A tyrosine on a helix of Armadillo repeat-containing protein 7, from Ecdysozoa, offered a binder both an aromatic ring to rest against and a backbone open to hydrogen bonding. Beyond it, the target site ran across a hydrophobic patch to a helix bearing several basic side chains.

The target sequence was: MFSTKKRLIERTGYNNVGRYDYLKLLSTEFKTTSSTDGKRQVLGNLANFAYDPVNYEYIRLLNIIDLFLCVLSDSDRILVRFSIGGICNLCSDPINKEYILRNRGVALVFSLLQSPDEETVLSAITTLMFLITDASRSEIITPAVIGQLEIFKNSTNKRIQNLAIIFLRDHCGEN

The starting design, a helical minibinder of 81 residues, was: MISTIAFLYLLQFFRYVENNGGDIDLDEFKDQFFDFLERKSDLDDEEFDEVVDEFDELFDEADDIDEVLDLASRSGFRPDD

Predicted starting complex, target first:
Amino acid sequence: MFSTKKRLIERTGYNNVGRYDYLKLLSTEFKTTSSTDGKRQVLGNLANFAYDPVNYEYIRLLNIIDLFLCVLSDSDRILVRFSIGGICNLCSDPINKEYILRNRGVALVFSLLQSPDEETVLSAITTLMFLITDASRSEIITPAVIGQLEIFKNSTNKRIQNLAIIFLRDHCGEN
Amino acid sequence: MISTIAFLYLLQFFRYVENNGGDIDLDEFKDQFFDFLERKSDLDDEEFDEVVDEFDELFDEADDIDEVLDLASRSGFRPDD
Repeated sequence: MFSTKKRLIERTGYNNVGRYDYLKLLSTEFKTTSSTDGKRQVLGNLANFAYDPVNYEYIRLLNIIDLFLCVLSDSDRILVRFSIGGICNLCSDPINKEYILRNRGVALVFSLLQSPDEETVLSAITTLMFLITDASRSEIITPAVIGQLEIFKNSTNKRIQNLAIIFLRDHCGEN
Repeated sequence: MISTIAFLYLLQFFRYVENNGGDIDLDEFKDQFFDFLERKSDLDDEEFDEVVDEFDELFDEADDIDEVLDLASRSGFRPDD
């Protein structure tokens, strides 16, 4: 991974050109490898690049948001964890948020609240909160979401419990 | 009082640090978190300064990064019950 990025930088001489080419290489590797461990490593790295807003235009040009959304339905719980992590990392950006909302992101993310993987649940709750806008509020704040958050108030996972309490208090009813 | 959005960014940054080695001290975590928050959020200068002031109080009270998360999650419970 690092050696591949180093080679791209050496060839181009520019970090920004190297970032696009590196993300393209990772995206292509995810699509072409038959290795389960390879897919997991590549997707985890892609999700990690989604922390930095400097990458968002490249991520959009390479359709990596679509890749993450597609993987949310995968049977491999590790791939799902990384893809919802990637969505969570980039969804606060207004352009990415609108794209996710327009492309059934709320329904896909809502389904992950049933996941047995606590990291997936944490990312899903966080993502739903970032996706709330005046326009999306009625799509996100539904009886089904509220019911699930009420269950999470009794979770043994303190971070899930705290996120559910905050979500219910700030967005679902009292004020 | 820490806003919900600021708390969500703190959680994002904490997970970023964990995914990338996780071995930084509290002062370095604080400095990198404020840089992260400035890059990620749409906060204007006044809003950013207010959030920084609120987090500074939490970072001053905490002994380690886990305590920052604990204090921040309790601070996100406004109003008083």

All structures and outcomes here were computed, and no binder was made or assayed.

The binder's first helix lay across the site, with Leu8 against target Met129 and Phe130, and Tyr16 against that tyrosine, target Tyr51. Its second and fourth helices supplied flanking contacts. All changes were to the binder, and each variant was compared with the current lead, initially the starting design.

The changes p.Ala6Ser, p.Lys40Arg and p.Gly76Asp left the ranking about level and were not kept. On helix 2, arginine preserved lysine's contacts with target Tyr51 and Pro53 but lost its hydrogen bonds to target Tyr56 and Asn89. The other two positions never steadily engaged the target.

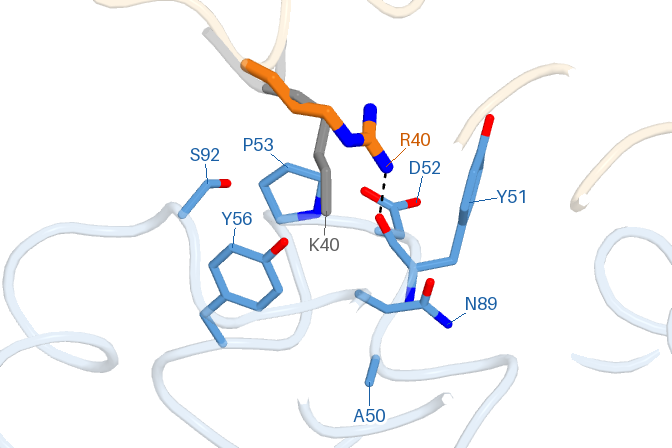
The change p.Lys40Arg, with the old side chain in gray, the new in orange, and target residues including Tyr51, Pro53 and Tyr56 in blue. The close-ups each come from a single predicted structure, whose polar contacts are dashed; the text goes by what most predictions agree on, which may be fewer bonds.

Pairing p.Phe77Ile with p.Arg78Val was computed to be neutral, and the lead stood. Loop residue Ile77 still lay against target Ile166 and added target Asn162 and Ile165, suggesting that an aliphatic group could replace the ring. Position 78 remained peripheral.

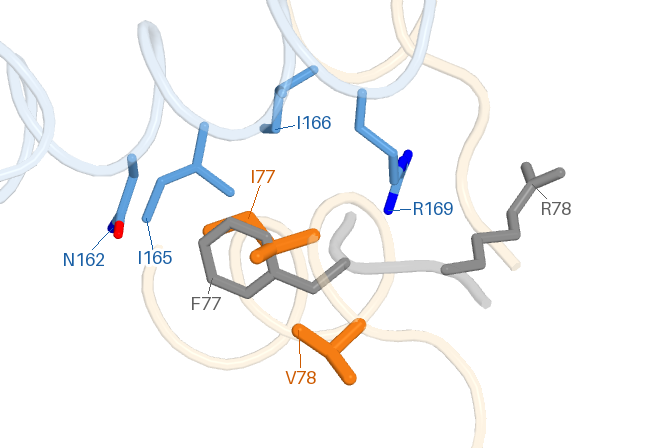
The changes p.Phe77Ile and p.Arg78Val beside target Asn162, Ile165, Ile166 and Arg169.

A variant with p.Leu8Val, p.Tyr16Leu and p.Lys40Ile ranked far lower and could not be placed reliably. It shortened the side chain on the hydrophobic patch, removed the ring against target Tyr51, and eliminated the amine available to target Tyr56 and Asn89. Any of these losses could have mattered.

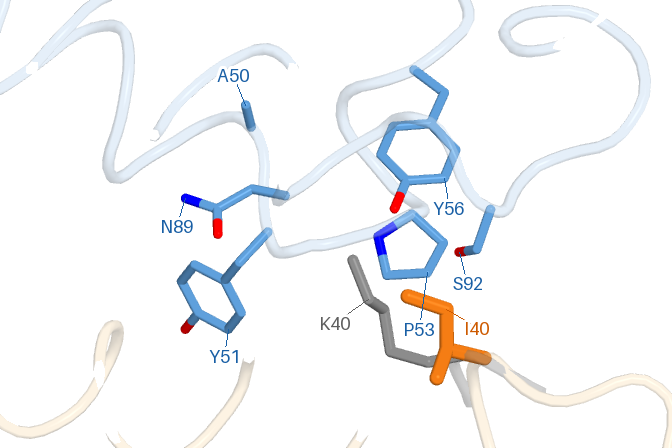
The change p.Lys40Ile with target Tyr51, Pro53, Tyr56 and Asn89.

Together, p.Leu8Arg and p.Phe77Leu were expected to hurt greatly. Leu8 had covered target Thr126, Met129 and Phe130; in a shifted pose, arginine kept only the last and reached target Asp170 and His171. Its new salt bridge may have been poor compensation for nonpolar packing. Leu77 still met target Ile166.

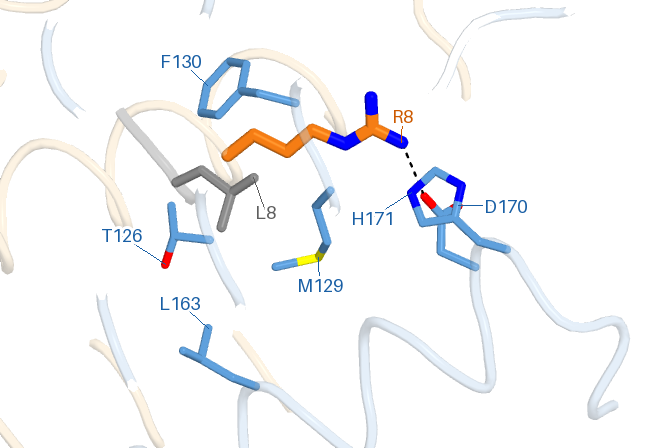
The change p.Leu8Arg among target Thr126, Met129, Phe130 and Asp170.

With p.Phe14Arg, p.Gln32Gly and p.Ser73Asp, the design ranked higher and became the current lead. On helix 4, Ser73 had hydrogen bonded to target Asn162; aspartate held that residue through its backbone and formed a salt bridge with target Arg159. Position 14 gave up its packing against that arginine, Gly32 grazed target Thr4, and the pose moved. An acid plausibly suited this basic surface, although no change was isolated.

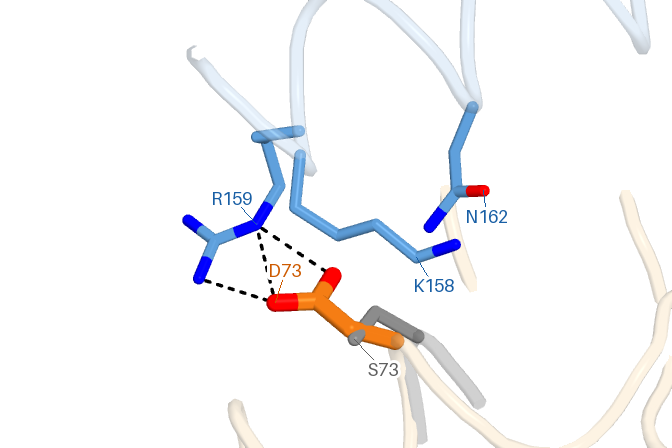
The change p.Ser73Asp near target Lys158, Arg159 and Asn162, with the old binder superposed on the new pose.

The combination of p.Ser41Glu and p.Arg78Val was computed to be strongly unfavorable. Neither new loop residue engaged the target, though Arg78 had brushed target Arg169, to which binder Thr4 and Phe77 now lost their hydrogen bonds. Val78 had been tolerated earlier, and the contacts did not readily explain so large a fall.

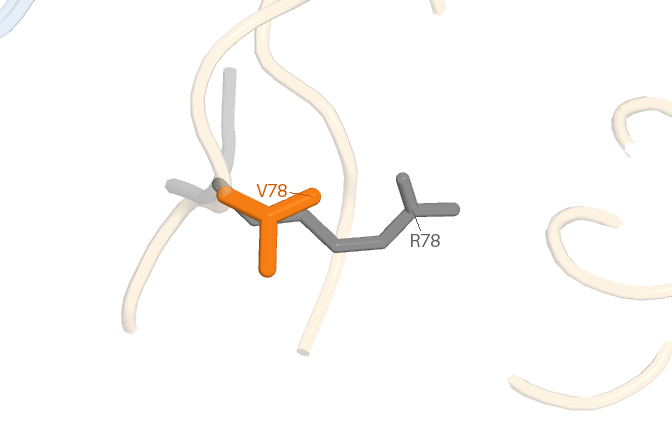
The change p.Arg78Val, with the old binder superposed on the new pose and no target residue near enough to draw.

Introducing p.Leu11Met, p.Ile24Phe and p.Arg78Gln gave a much lower ranking. Leu11 in helix 1 had spanned target Arg159 and Leu163, whereas methionine met only the latter. Phe24 reached target Lys5 and Gln78 made no lasting contact. The binder shifted and Asp73 lost its salt bridge, a possible part of the cost.

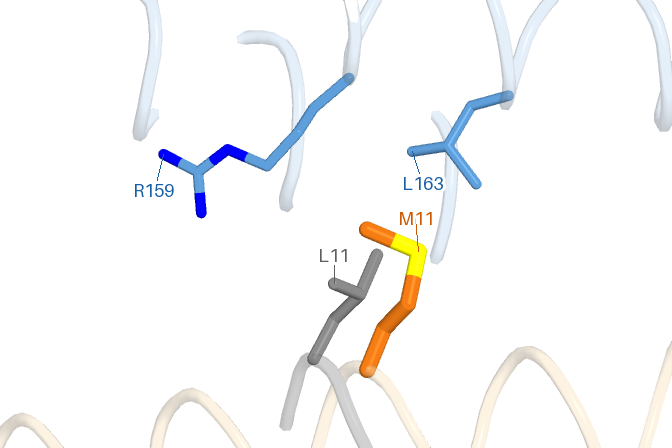
The change p.Leu11Met beside target Arg159 and Leu163.

The set p.Phe7Trp, p.Tyr16Lys and p.Pro79Ile was expected to hurt considerably. Tryptophan extended position 7 from target Leu163 to target Asn162 and Ile166 as the pose moved. However, Lys16 kept target Tyr51 without reaching target Leu8, and position 79 left target Arg169. Those losses, or the bulk of the indole, may have outweighed the added packing.

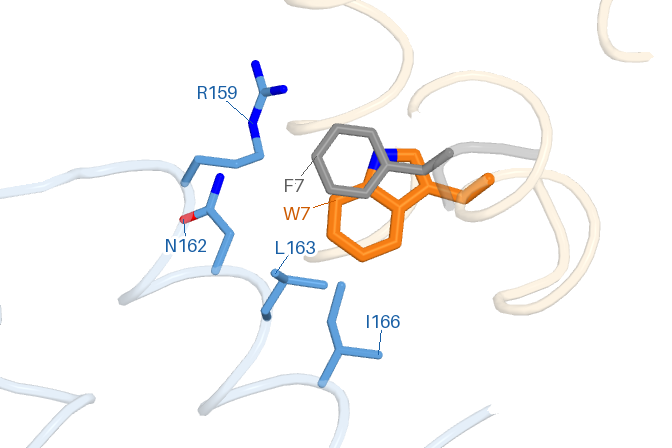
The change p.Phe7Trp with target Asn162, Leu163 and Ile166.

A variant bearing p.Phe13Thr, p.Leu69Asp and p.Asp73Gln ranked far lower, with no dependable model of the complex. In the lead, Leu69 had rested on target Arg159 while Asp73 paired with its charge, and both kinds of chemistry were removed. Phe13 had made no steady target contact but might have supported the binder's fold.

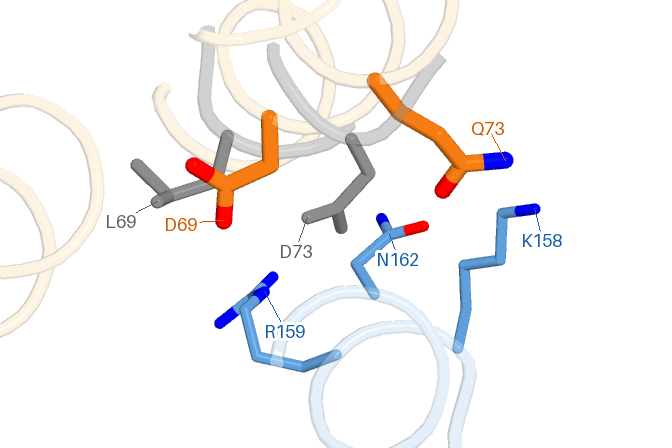
The changes p.Asp73Gln and p.Leu69Asp, overlaid on the earlier pose, near target Lys158, Arg159 and Asn162.

For p.Phe13Asn with p.Tyr16Gln, the computed effect was very unfavorable, and the pose was uncertain. Two aromatic rings on helix 1 became polar amides, which probably weakened the packing of position 16 on target Leu8 and Tyr51, the binder's own structure, or both.

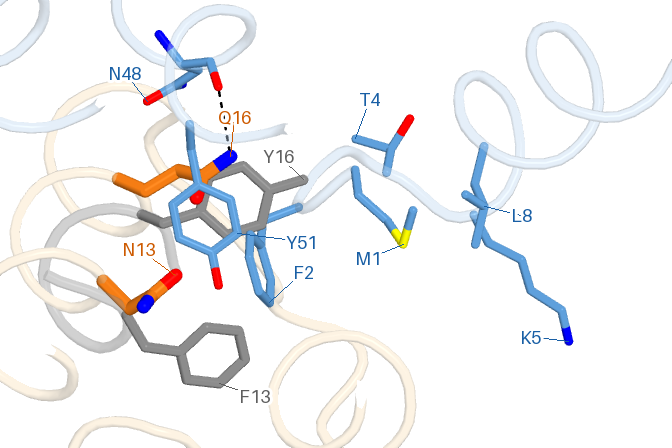
The changes p.Tyr16Gln and p.Phe13Asn with target Leu8, Asn48 and Tyr51.

Combining p.Leu69Gly and p.Asp73Glu lowered the ranking sharply. Glycine had no side chain to lay against target Arg159, and glutamate merely skimmed the residues that aspartate had engaged. Negative charge alone was apparently insufficient, although glycine may also have loosened helix 4.

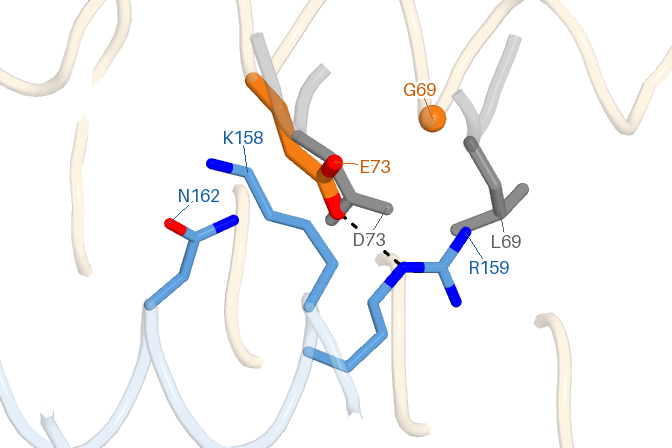
The changes p.Asp73Glu and p.Leu69Gly beside target Lys158, Arg159 and Asn162.

The pair p.Leu11Trp and p.Arg78Glu ranked lower. Tryptophan retained target Arg159 but lost target Leu163, and position 78 no longer brushed target Arg169. As in the methionine variant, the pose shifted and the Asp73 salt bridge broke, hinting that leucine fitted better, although both variants also replaced Arg78.

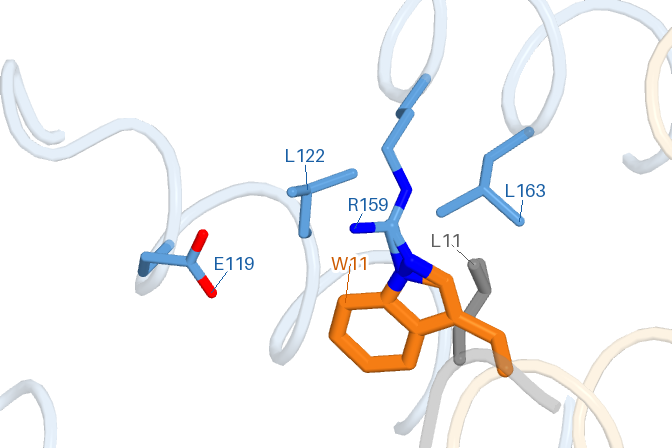
The change p.Leu11Trp among target Glu119, Leu122, Arg159 and Leu163.

Jointly, p.Phe36His, p.Lys40Glu and p.Pro79Asp were computed to be highly unfavorable. His36 added a hydrogen bond to its packing on target Tyr51, and Asp79 exchanged packing for a salt bridge with target Arg169. Glu40, however, lost lysine's hydrogen bonds to target Tyr51, Tyr56 and Asn89. A carboxylate cannot donate to backbone carbonyls, and nearby target Asp52 may have repelled it.

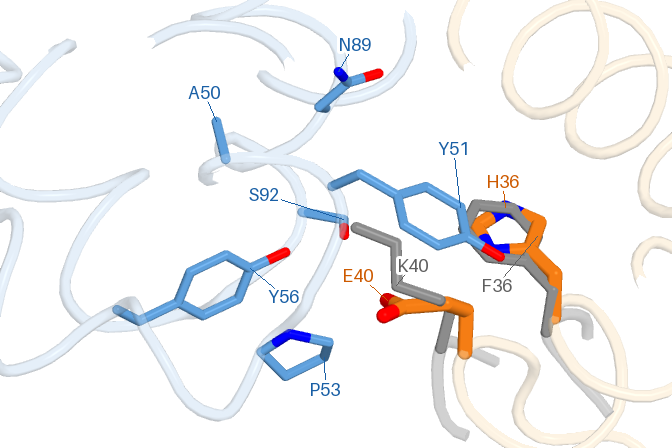
The changes p.Lys40Glu and p.Phe36His with target Tyr51, Pro53, Tyr56 and Asn89.

The changes p.Phe7Tyr and p.Asn20Ser were expected to help, and both entered the current lead. Tyr7 kept phenylalanine's contact with target Leu163, spread onto target Asn162 and Ile166, and hydrogen bonded to the asparagine. Ser20 lost the hydrogen bond to target Asn48. Tyrosine, matching a partly polar surface, seemed the likelier contributor but was not examined alone.

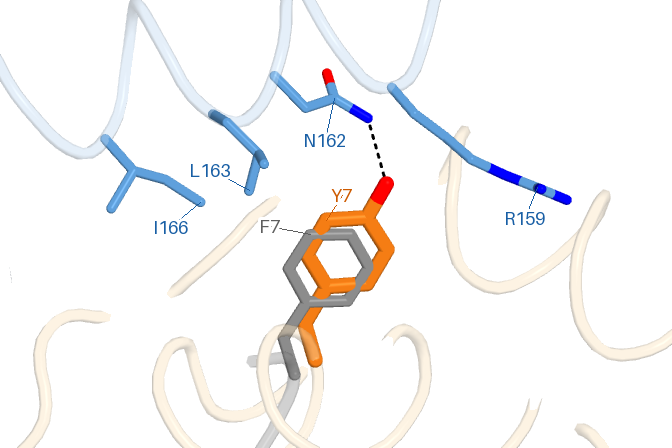
The change p.Phe7Tyr beside target Asn162, Leu163 and Ile166.

With p.Asp35Glu and p.Arg39Lys, the ranking was essentially unchanged, and neither was retained. Position 35 stayed clear of the target, while Lys39 only grazed target Asp52, with which arginine had formed a salt bridge. That helix 2 interaction appeared dispensable.

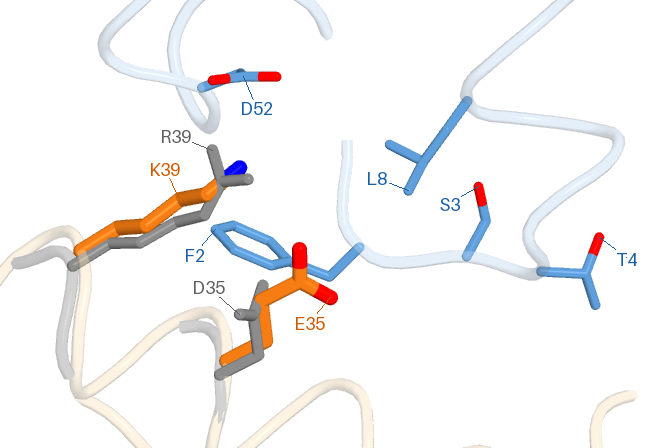
The changes p.Arg39Lys and p.Asp35Glu near target Ser3, Thr4 and Asp52.

A variant carrying p.Tyr7Asn and p.Phe13Val ranked much lower and yielded no trustworthy pose. Asparagine was probably too small and polar to cover target Leu163 and Ile166 as tyrosine had. Every variant replacing Phe13 had now lost its pose, though always alongside other changes.

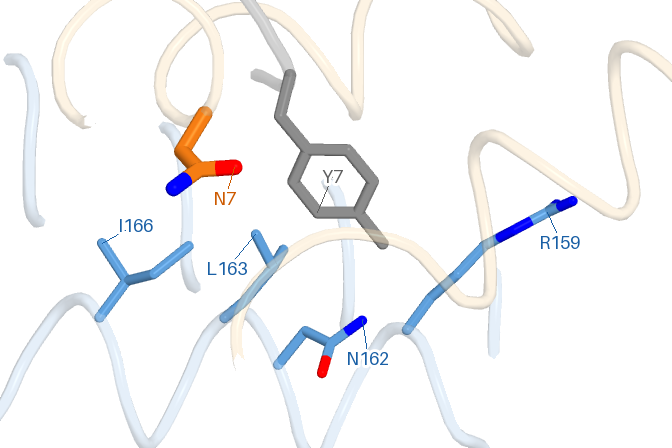
The change p.Tyr7Asn, overlaid on the earlier pose, with target Asn162, Leu163 and Ile166.

The best design overall carried p.Phe7Tyr, p.Phe14Arg, p.Asn20Ser, p.Gln32Gly and p.Ser73Asp. It ranked far above the start, with a confidently predicted interface.

Its sequence was: MISTIAYLYLLQFRRYVENSGGDIDLDEFKDGFFDFLERKSDLDDEEFDEVVDEFDELFDEADDIDEVLDLADRSGFRPDD

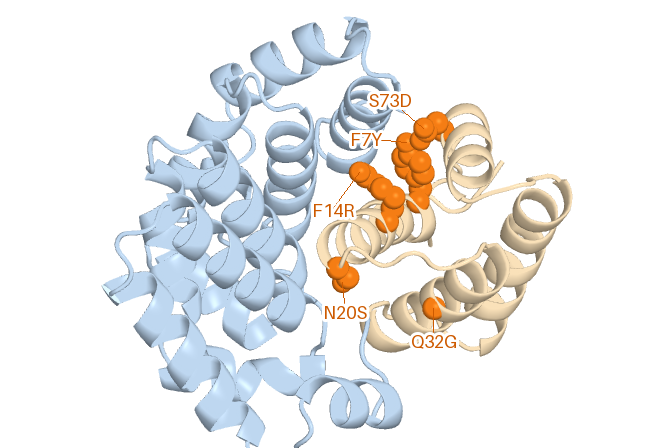
The final complex, with the target in pale blue, the binder in pale orange, and side chains differing from the start as orange spheres.

The predictions favored a first helix with leucine at position 8 against target Met129 and Phe130, and at position 11 against target Arg159 and Leu163. They favored tyrosine at position 7, joining packing to a hydrogen bond with target Asn162, and aromatic rings at positions 16 and 36 around target Tyr51. In the final model, binder Arg14 and Arg15 also paired with target Glu119.

On the flanks, the preferred side chains were a positively charged hydrogen bond donor at position 40, and Leu69 with a short acid at position 73 to hold target Arg159. Because changes always came in groups, the features to avoid remained inferences: charge or reduced bulk at position 8, longer side chains at 11, an acid at 40, and the loss of Leu69 or of the rings at 7, 13 and 16.